Fitting an antibody to a MalT-like TPR protein

The surface this antibody covers is a stretch of helices and connecting loops, rich in aromatic side chains, on a MalT-like TPR region domain-containing protein from an unclassified Rhizobium. The binder is an Fv, made of heavy and light variable domains. Every structure and binding outcome here is a prediction, with no experimental measurement behind it.

The target sequence, possibly one domain of the protein, is: MLAIASELAEAELWTLTALDYIAANGVSHGWTAMLHYNLGWTYYESGLYDQALICFRKDEKFQSVYGDSQTLKISRYAVVKTLRAMHNLNEAITLGRRVVEDAETAGDKAPFVCEELAECYATVGDYDMAAEFAARAYEVLSGNPVFVRDESERLAKLATLRRFIQPLDHCCLLPPAS

The starting binder is: VH: QVQLVQSGAEVKKPGASVKVSCKASGYNIIHYYIHWVRQAPGQGLEYMGWIFPALGITNYAQKFQGRVTMTRDTSISTVYMEVRRLRSDDTAVYYCATLGLTNSVWGQGTLVTVSS VL: DIVMTQSPSSLSASVGDRVTITCRASQNIGNDLHWYQHEPGKAPKLLIYAANFLYGGVTSRFSGSGSGTDFTLTISTLQPEDFATYYCLQNLSSLYTFGGGTKVDIK

Modelled complex:
């Protein structure tokens, strides 16, 4: 606790000092965006979600003007994750779906955004969508030994959510396969 | 605490390909850009591009577009960089790195030698 | 891509000398310029970020200056451990570029 709080305070001080210096010189830079992005994760990992969201939205705004389509997707992922942590679920779902759609267009899996969406949909009571995104996340994350070892509760929740409603092989609207 | 551990040195012939791995330990790398940098013998550092592991998104420097592919396997906390159609001037030490301010970590480097 | 032109490509210096290295960007990059030290057999180390901010744990004999297109790294009193190659790096674009490097050799 105290050592973690000291490390947070030191990281925050270094980052804010750098941001104040850059601002005093009156030049907008990608470094400012990176500092906000990194500080955002520092706040997020400390449970300071309001401060994390402020940082990540500054990064998102920068990337929307000066970044590319790739860096914009990454900034929006960070916003989605933070919005869910704050229970701003409607906005989290809207952004999260866009991030997943963009990743799928590139032929990529996005298991952590799928995890965020599954949790969002379960919270709002859309269990069909929660199960769909939980299954996508589970398939990837259950094969990650570090995740399995260190995040067993998250994996168990995904396993439960992915089974919640209407397995495809048991649809009551289809006759039994021969 | 964070380490990036790369695969071992490789010797290749011109026209072959090489795939270098970079495994993170002691930290979850999914939220960080992983950058690739190389240094040919007697030459300077040359930036190749980056991958964002959580989404599998990549961006490549113009010189490497079409010959380099970066991938990841988040199930084993590993990213990969592949160079195809190797030439003798691709002989270099290849590094993976985070390049952040508060978390600046470099892999140990992987020597790739391309000789005819 | 943004081209970084670094000079000199090499120099010889003695312990105690003041060393100055310059870097020029092909376009205005504001303060998105960083300096790295690279010793043979080791990974590069960040020295200066955002043109003139000293990275934590780096000795104050290193300093940076400049903005826009022209940047300078200065070593005020060269020490034996400072014989290395120095690189500038820009990150205004997400596709970074390094300068060509400046090798600082013992005279």
């Amino acid at each position: 606790m105290l050592a973690i709080a000291s490390e947070l305070a030191e990281a925050e001080l270094w980052t804010l000092t750098a941001l104040d210096y850059i601002a005093a010189n009156g030049v907008s830079h990608g470094w400012t965006a990176m500092l906000h992005y990194n500080l955002g994760w520092t706040y997020y990992e400390s449970g300071l979600y309001d401060q994390a969201l402020i940082c990540f939205r500054k990064d998102e705004k920068f990337q929307s003007v000066y970044g590319d389509s790739q860096t914009l997707k990454i900034s929006r992922y960070a916003v989605v994750k933070t919005l869910r942590a704050m229970h701003n679920l409607n906005e989290a779902i809207t952004l999260g779906r866009r991030v997943v759609e963009d990743a799928e267009t590139a032929g990529d899996k996005a298991p952590f955004v799928c995890e965020e969406l599954a949790e969002c949909y379960a919270t709002v009571g859309d269990y069909d969508m929660a199960a769909e995104f939980a299954a996508r996340a589970y398939e990837v994350l259950s094969g990650n030994p570090v995740f399995v070892r260190d995040e067993s509760e998250r994996l168990a929740k995904l396993a439960t959510l992915r089974r919640f409603i209407q397995p495809l092989d048991h649809c009551c609207l289809l006759p039994p396969a021969s | 605490q964070v380490q990036l551990v790369q695969s071992g040195a490789e010797v290749k012939k011109p026209g072959a390909s090489v795939k270098v791995s970079c495994k993170a330990s002691g930290y979850n790398i999914i939220h960080y850009y992983i950058h690739w940098v190389r240094q040919a013998p007697g030459q300077g550092l040359e930036y190749m591009g980056w991958i964002f592991p959580a989404l599998g998104i990549t961006n490549y420097a113009q010189k490497f577009q079409g010959r380099v592919t970066m991938t990841r396997d988040t199930s084993i906390s590993t990213v990969y960089m592949e160079v195809r159609r190797l030439r003798s001037d691709d002989t270099a030490v290849y590094y993976c790195a985070t390049l952040g301010l508060t978390n600046s970590v470099w892999g140990q480097g992987t020597l790739v030698t391309v000789s005819s | 891509d943004i081209v970084m032109t670094q000079s000199p490509s090499s120099l010889s210096a003695s312990v105690g000398d003041r060393v100055t290295i310059t870097c020029r960007a092909s376009q205005n990059i504001g303060n998105d310029l960083h300096w790295y030290q690279h010793e043979p057999g080791k990974a590069p180390k960040l020295l200066i970020y955002a043109a003139n901010f000293l990275y934590g744990g780096v000795t104050s004999r290193f300093s940076g200056s400049g903005s826009g297109t022209d940047f300078t790294l200065t070593i005020s009193t060269l020490q034996p451990e400072d014989f290395a190659t120095y690189y500038c790096l820009q990150n205004l674009s997400s596709l970074y570029t390094f300068g060509g490097g400046t090798k600082v050799d013992i005279k």

Numbering runs sequentially along each chain. Binder residues are always labelled heavy or light, and all others belong to the target. Initially, heavy CDR-H2 lies against Q70, K73, I74 and Y77, while heavy CDR-H3 and the light chain gather around W31. Each mutant is compared with the parent sequence, the best design up to that point.

Bearing heavy F52→Y and light N52→S, the binder is predicted to bind with about the same strength, so the parent sequence stays. The new tyrosine in CDR-H2 keeps the contact with I74 but trades Y77 for packing and a hydrogen bond with Y37, perhaps an even exchange. Light position 52 makes no lasting contact either way.

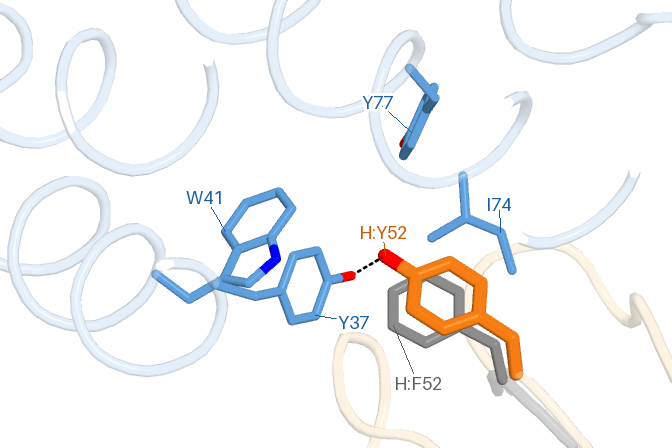
Heavy F52→Y near Y37, W41, I74 and Y77, with the old binder laid onto the new pose, the old side chain gray, the new one orange and target residues blue. Dashes in these pictures mark polar contacts in a single prediction; the text counts only contacts that most of the models share.

In this model, heavy Y33→W with light I29→L appears to leave the binder worse at binding. Heavy Y33, in CDR-H1, rests on T71 and I74, whereas light I29 has no steady contact. The mutant cannot be placed reliably, so crowding by the larger indole ring is only a guess.

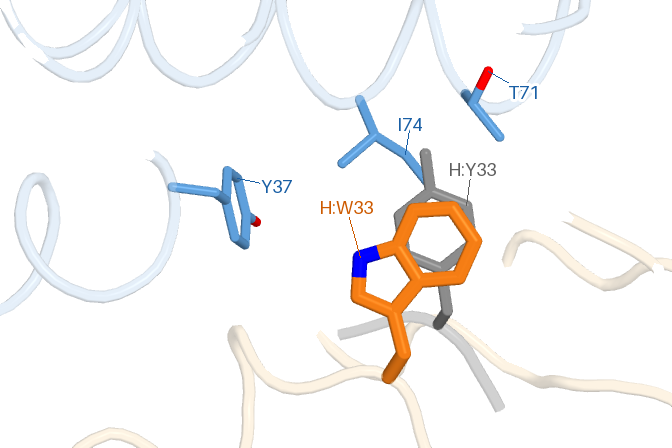
Heavy Y33→W with target Y37, T71 and I74.

Together, heavy F52→H and heavy T102→I greatly increase predicted affinity, and this mutant becomes the parent sequence. Histidine keeps I74 and hydrogen-bonds to Y37. In CDR-H3, a threonine that only grazed T15 and N38 gives way to an isoleucine lying against W14. A compact polar ring and added hydrophobic contact could both help, but their shares cannot be separated.

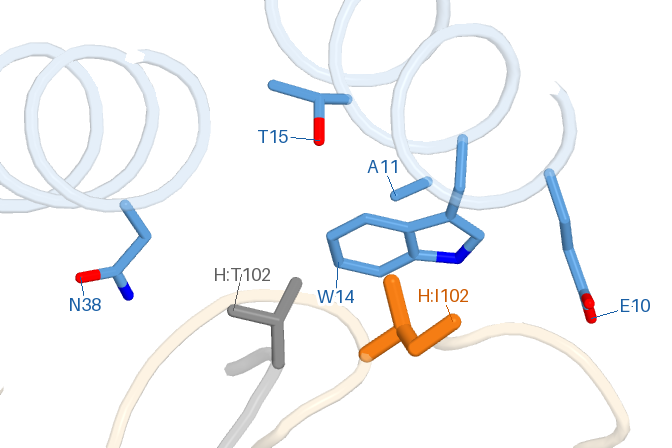
Heavy T102→I with target E10, A11, W14, T15 and N38.

With heavy H52→Y and light F53→M, the binder is expected to bind less strongly. Tyrosine retains the Y37 hydrogen bond, and methionine in CDR-L2 touches Y21 as phenylalanine did. However, heavy CDR-H1 loses contacts with Y37, W41 and K81, suggesting that the bulkier ring may displace its neighbours.

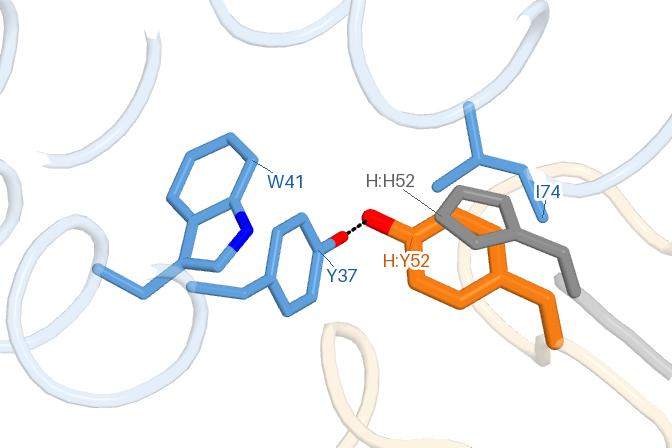
Heavy H52→Y with target Y37, W41 and I74.

Heavy H52→L with heavy I102→G appears to improve modelled binding, and both swaps pass into the parent sequence. Leucine keeps I74 without the Y37 hydrogen bond, and glycine merely brushes A11, W14 and T15. Light N91 regains W31, but other contacts disappear, so the contacts do not readily explain the improvement.

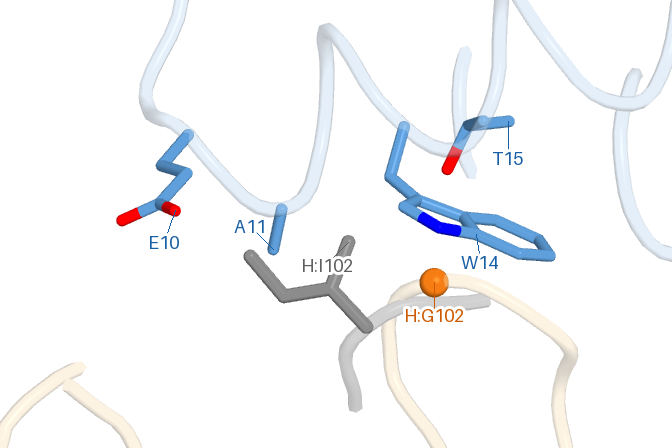
Heavy I102→G with target E10, A11, W14 and T15.

The swaps heavy Y33→L and heavy G102→K decrease predicted affinity. Lysine reaches W14 and forms a salt bridge with E10, but leucine abandons the tyrosine's contacts with Y37 and I74, and heavy L55 also leaves I74. An exposed salt bridge may be poor compensation for lost aromatic packing.

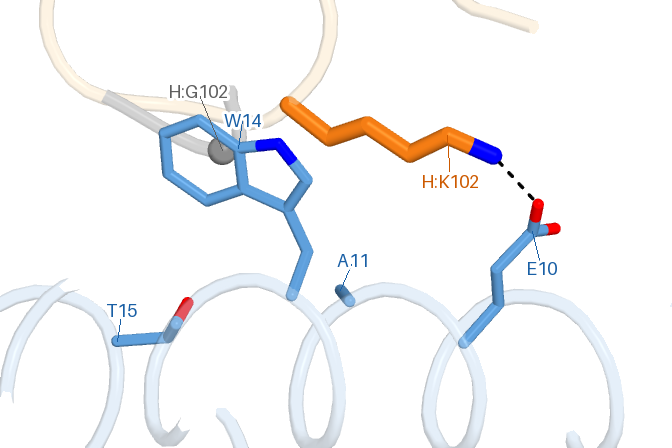
Heavy G102→K with target E10, A11, W14 and T15.

Carrying light Y49→Q and light S94→N, the binder is predicted to bind more weakly. Glutamine at the framework position keeps W31 but loses I22. In CDR-L3, asparagine exchanges the serine's hydrogen bond to D68 for one to Q63 and touches T71. The whole pose shifts, perhaps because two anchors change at once.

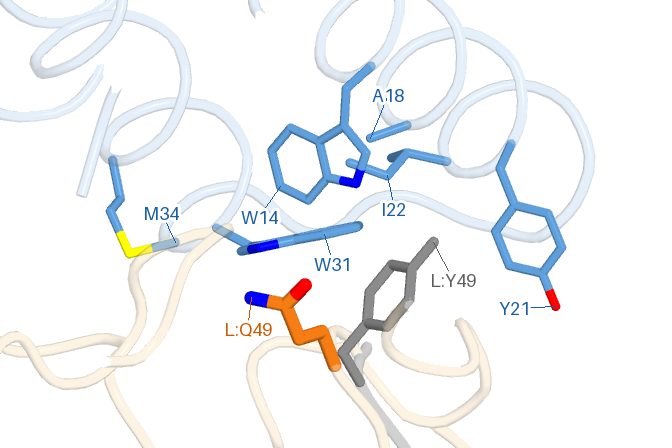
Light Y49→Q with target W14, A18, Y21, I22, W31 and M34.

In the model, heavy I57→V with light S94→L leaves the binder far worse at binding. The shorter valine holds Q70 and I74 but no longer reaches K73. Leucine settles against M34 and T71, yet has no hydroxyl to offer D68. Either loss could contribute.

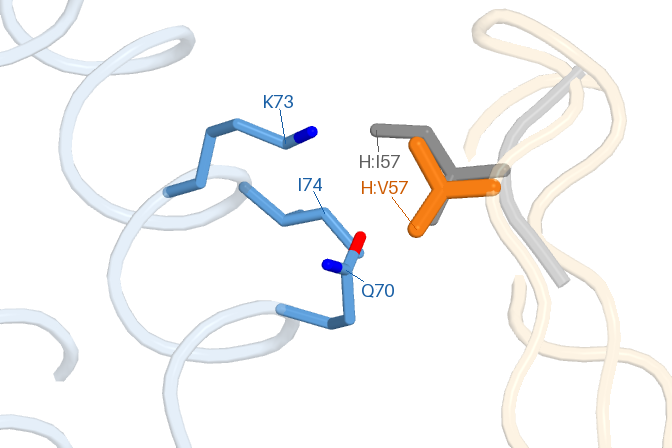
Heavy I57→V with target Q70, K73 and I74.

Heavy T58→P and light L92→I sharply reduce computed affinity. Proline loses the threonine's faint contact with Q70, and heavy W50 also parts from that residue. Isoleucine gives up the leucine's packing on Y66 and only skims F62. Proline restricts the backbone and isoleucine branches close to it, so either may distort its loop.

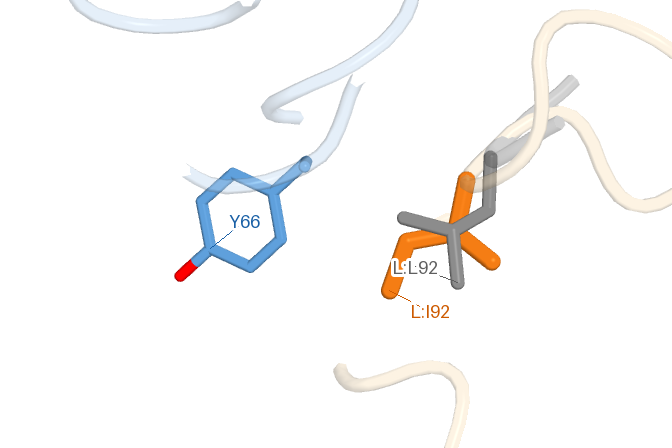
Light L92→I with target Y66.

Bearing heavy Y32→Q and light N91→T, the binder is predicted to bind more strongly, making this the new parent sequence. Glutamine hydrogen-bonds to N38, where tyrosine only packed, pairing one amide with another. Threonine stays against W31, which gains packing from light Y36 and a hydrogen bond from light Y96. A snugger enclosure of W31 is plausible, though neither swap is tested alone.

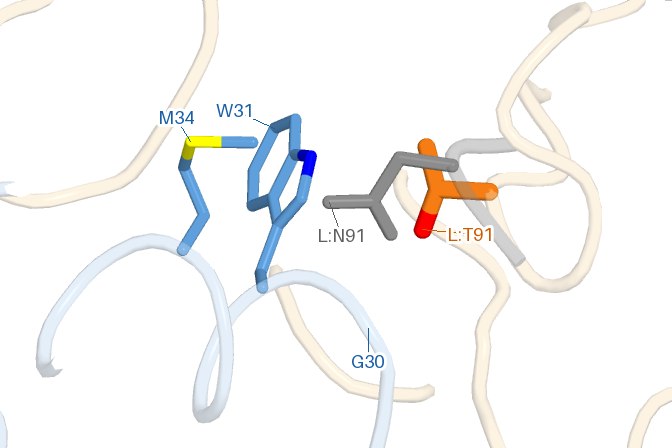
Light N91→T with target G30, W31 and M34.

Heavy H31→V with light N31→D appears to leave modelled binding much weaker. Valine preserves both the backbone hydrogen bond to Y37 and the contact with W41. In CDR-L1, aspartate leans on H29, where asparagine just grazed V27, S28 and H29. These contacts do not account for so large a drop.

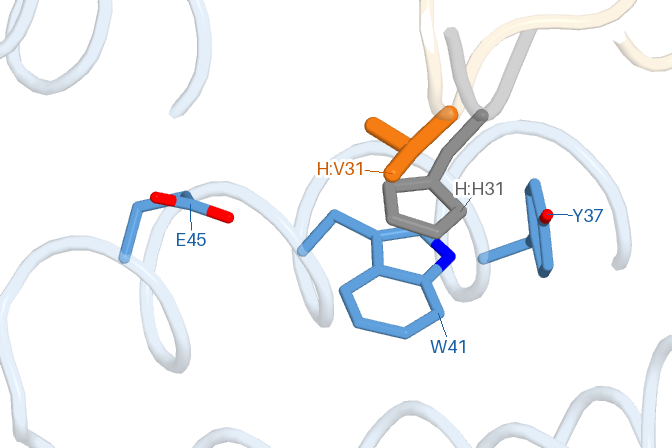
Heavy H31→V with target Y37, W41 and E45.

The swaps heavy H31→D and light A50→Q greatly decrease predicted affinity. In the parent sequence, the histidine meets Y37 and W41, and the alanine sits against H29. The mutant has no dependable pose. Heavy position 31 may prefer a ring beside W41, which neither aspartate nor valine supplies, and glutamine may crowd H29.

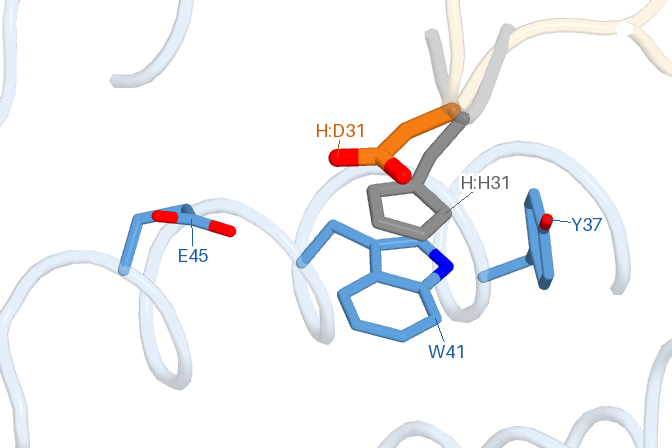
Heavy H31→D with target Y37, W41 and E45, the mutant laid onto the earlier design's pose.

With heavy Q32→L and light N31→I, predicted binding is about unchanged, and the parent sequence stands. Leucine forfeits the hydrogen bond to N38, while isoleucine gains nonpolar contact with V27 and H29. The two effects may cancel, or both may be small.

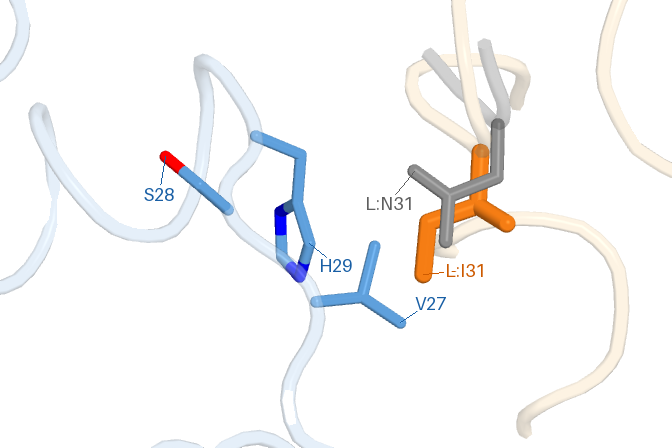
Light N31→I with target V27, S28 and H29.

In this model, heavy I57→W with light S94→I leaves the binder far worse at binding. Tryptophan keeps K73 and I74 and reaches F112, but loses Q70, while heavy W50 and heavy L55 each shed a contact, possibly through crowding. Isoleucine touches T71 but, like the other replacements for light S94, loses the bond to D68.

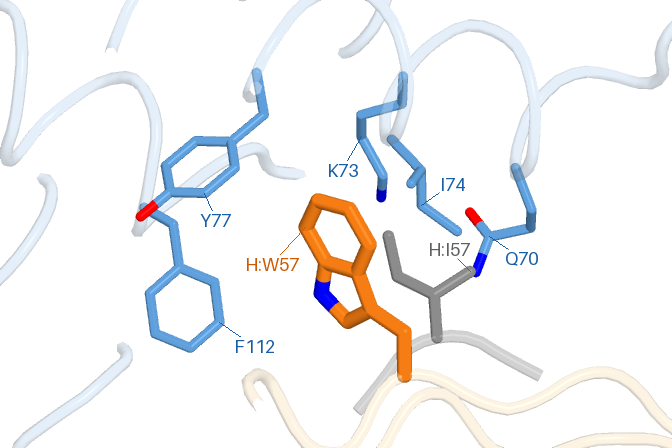
Heavy I57→W with target Q70, K73, I74, Y77 and F112.

The best design overall carries heavy Y32→Q, heavy F52→L, heavy T102→G and light N91→T. It has a confidently modelled interface and is predicted to bind far better than the starting binder.

Its sequence is: VH: QVQLVQSGAEVKKPGASVKVSCKASGYNIIHQYIHWVRQAPGQGLEYMGWILPALGITNYAQKFQGRVTMTRDTSISTVYMEVRRLRSDDTAVYYCATLGLGNSVWGQGTLVTVSS VL: DIVMTQSPSSLSASVGDRVTITCRASQNIGNDLHWYQHEPGKAPKLLIYAANFLYGGVTSRFSGSGSGTDFTLTISTLQPEDFATYYCLQTLSSLYTFGGGTKVDIK

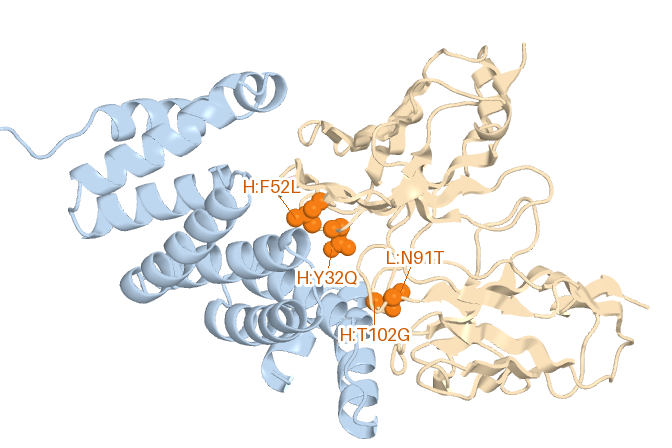
The final complex, with the target pale blue, the binder pale orange and side chains that differ from the start as orange spheres.

The predictions favor a binder that grips two patches. W31 is enclosed by heavy L101 and light H34, Y36, L46, Y49, T91 and Y96, a largely aromatic and aliphatic lining. I74 and its neighbours take hydrophobic packing from heavy Y33, W50, L52, L55 and I57. Around these patches, the favored choices are histidine at heavy 31 beside W41, glutamine at heavy 32 facing N38, leucine at light 92 against Y66, and serine at light 94 bonding to D68. Heavy position 102 needs no side chain.

The predictions argue against resizing heavy Y33 or heavy I57, replacing heavy H31 or light S94, and putting proline at heavy 58. Because every swap comes paired with another, these preferences remain inferences. A new hydrogen bond or salt bridge does not by itself ensure better predicted binding, so the packing around it deserves equal attention.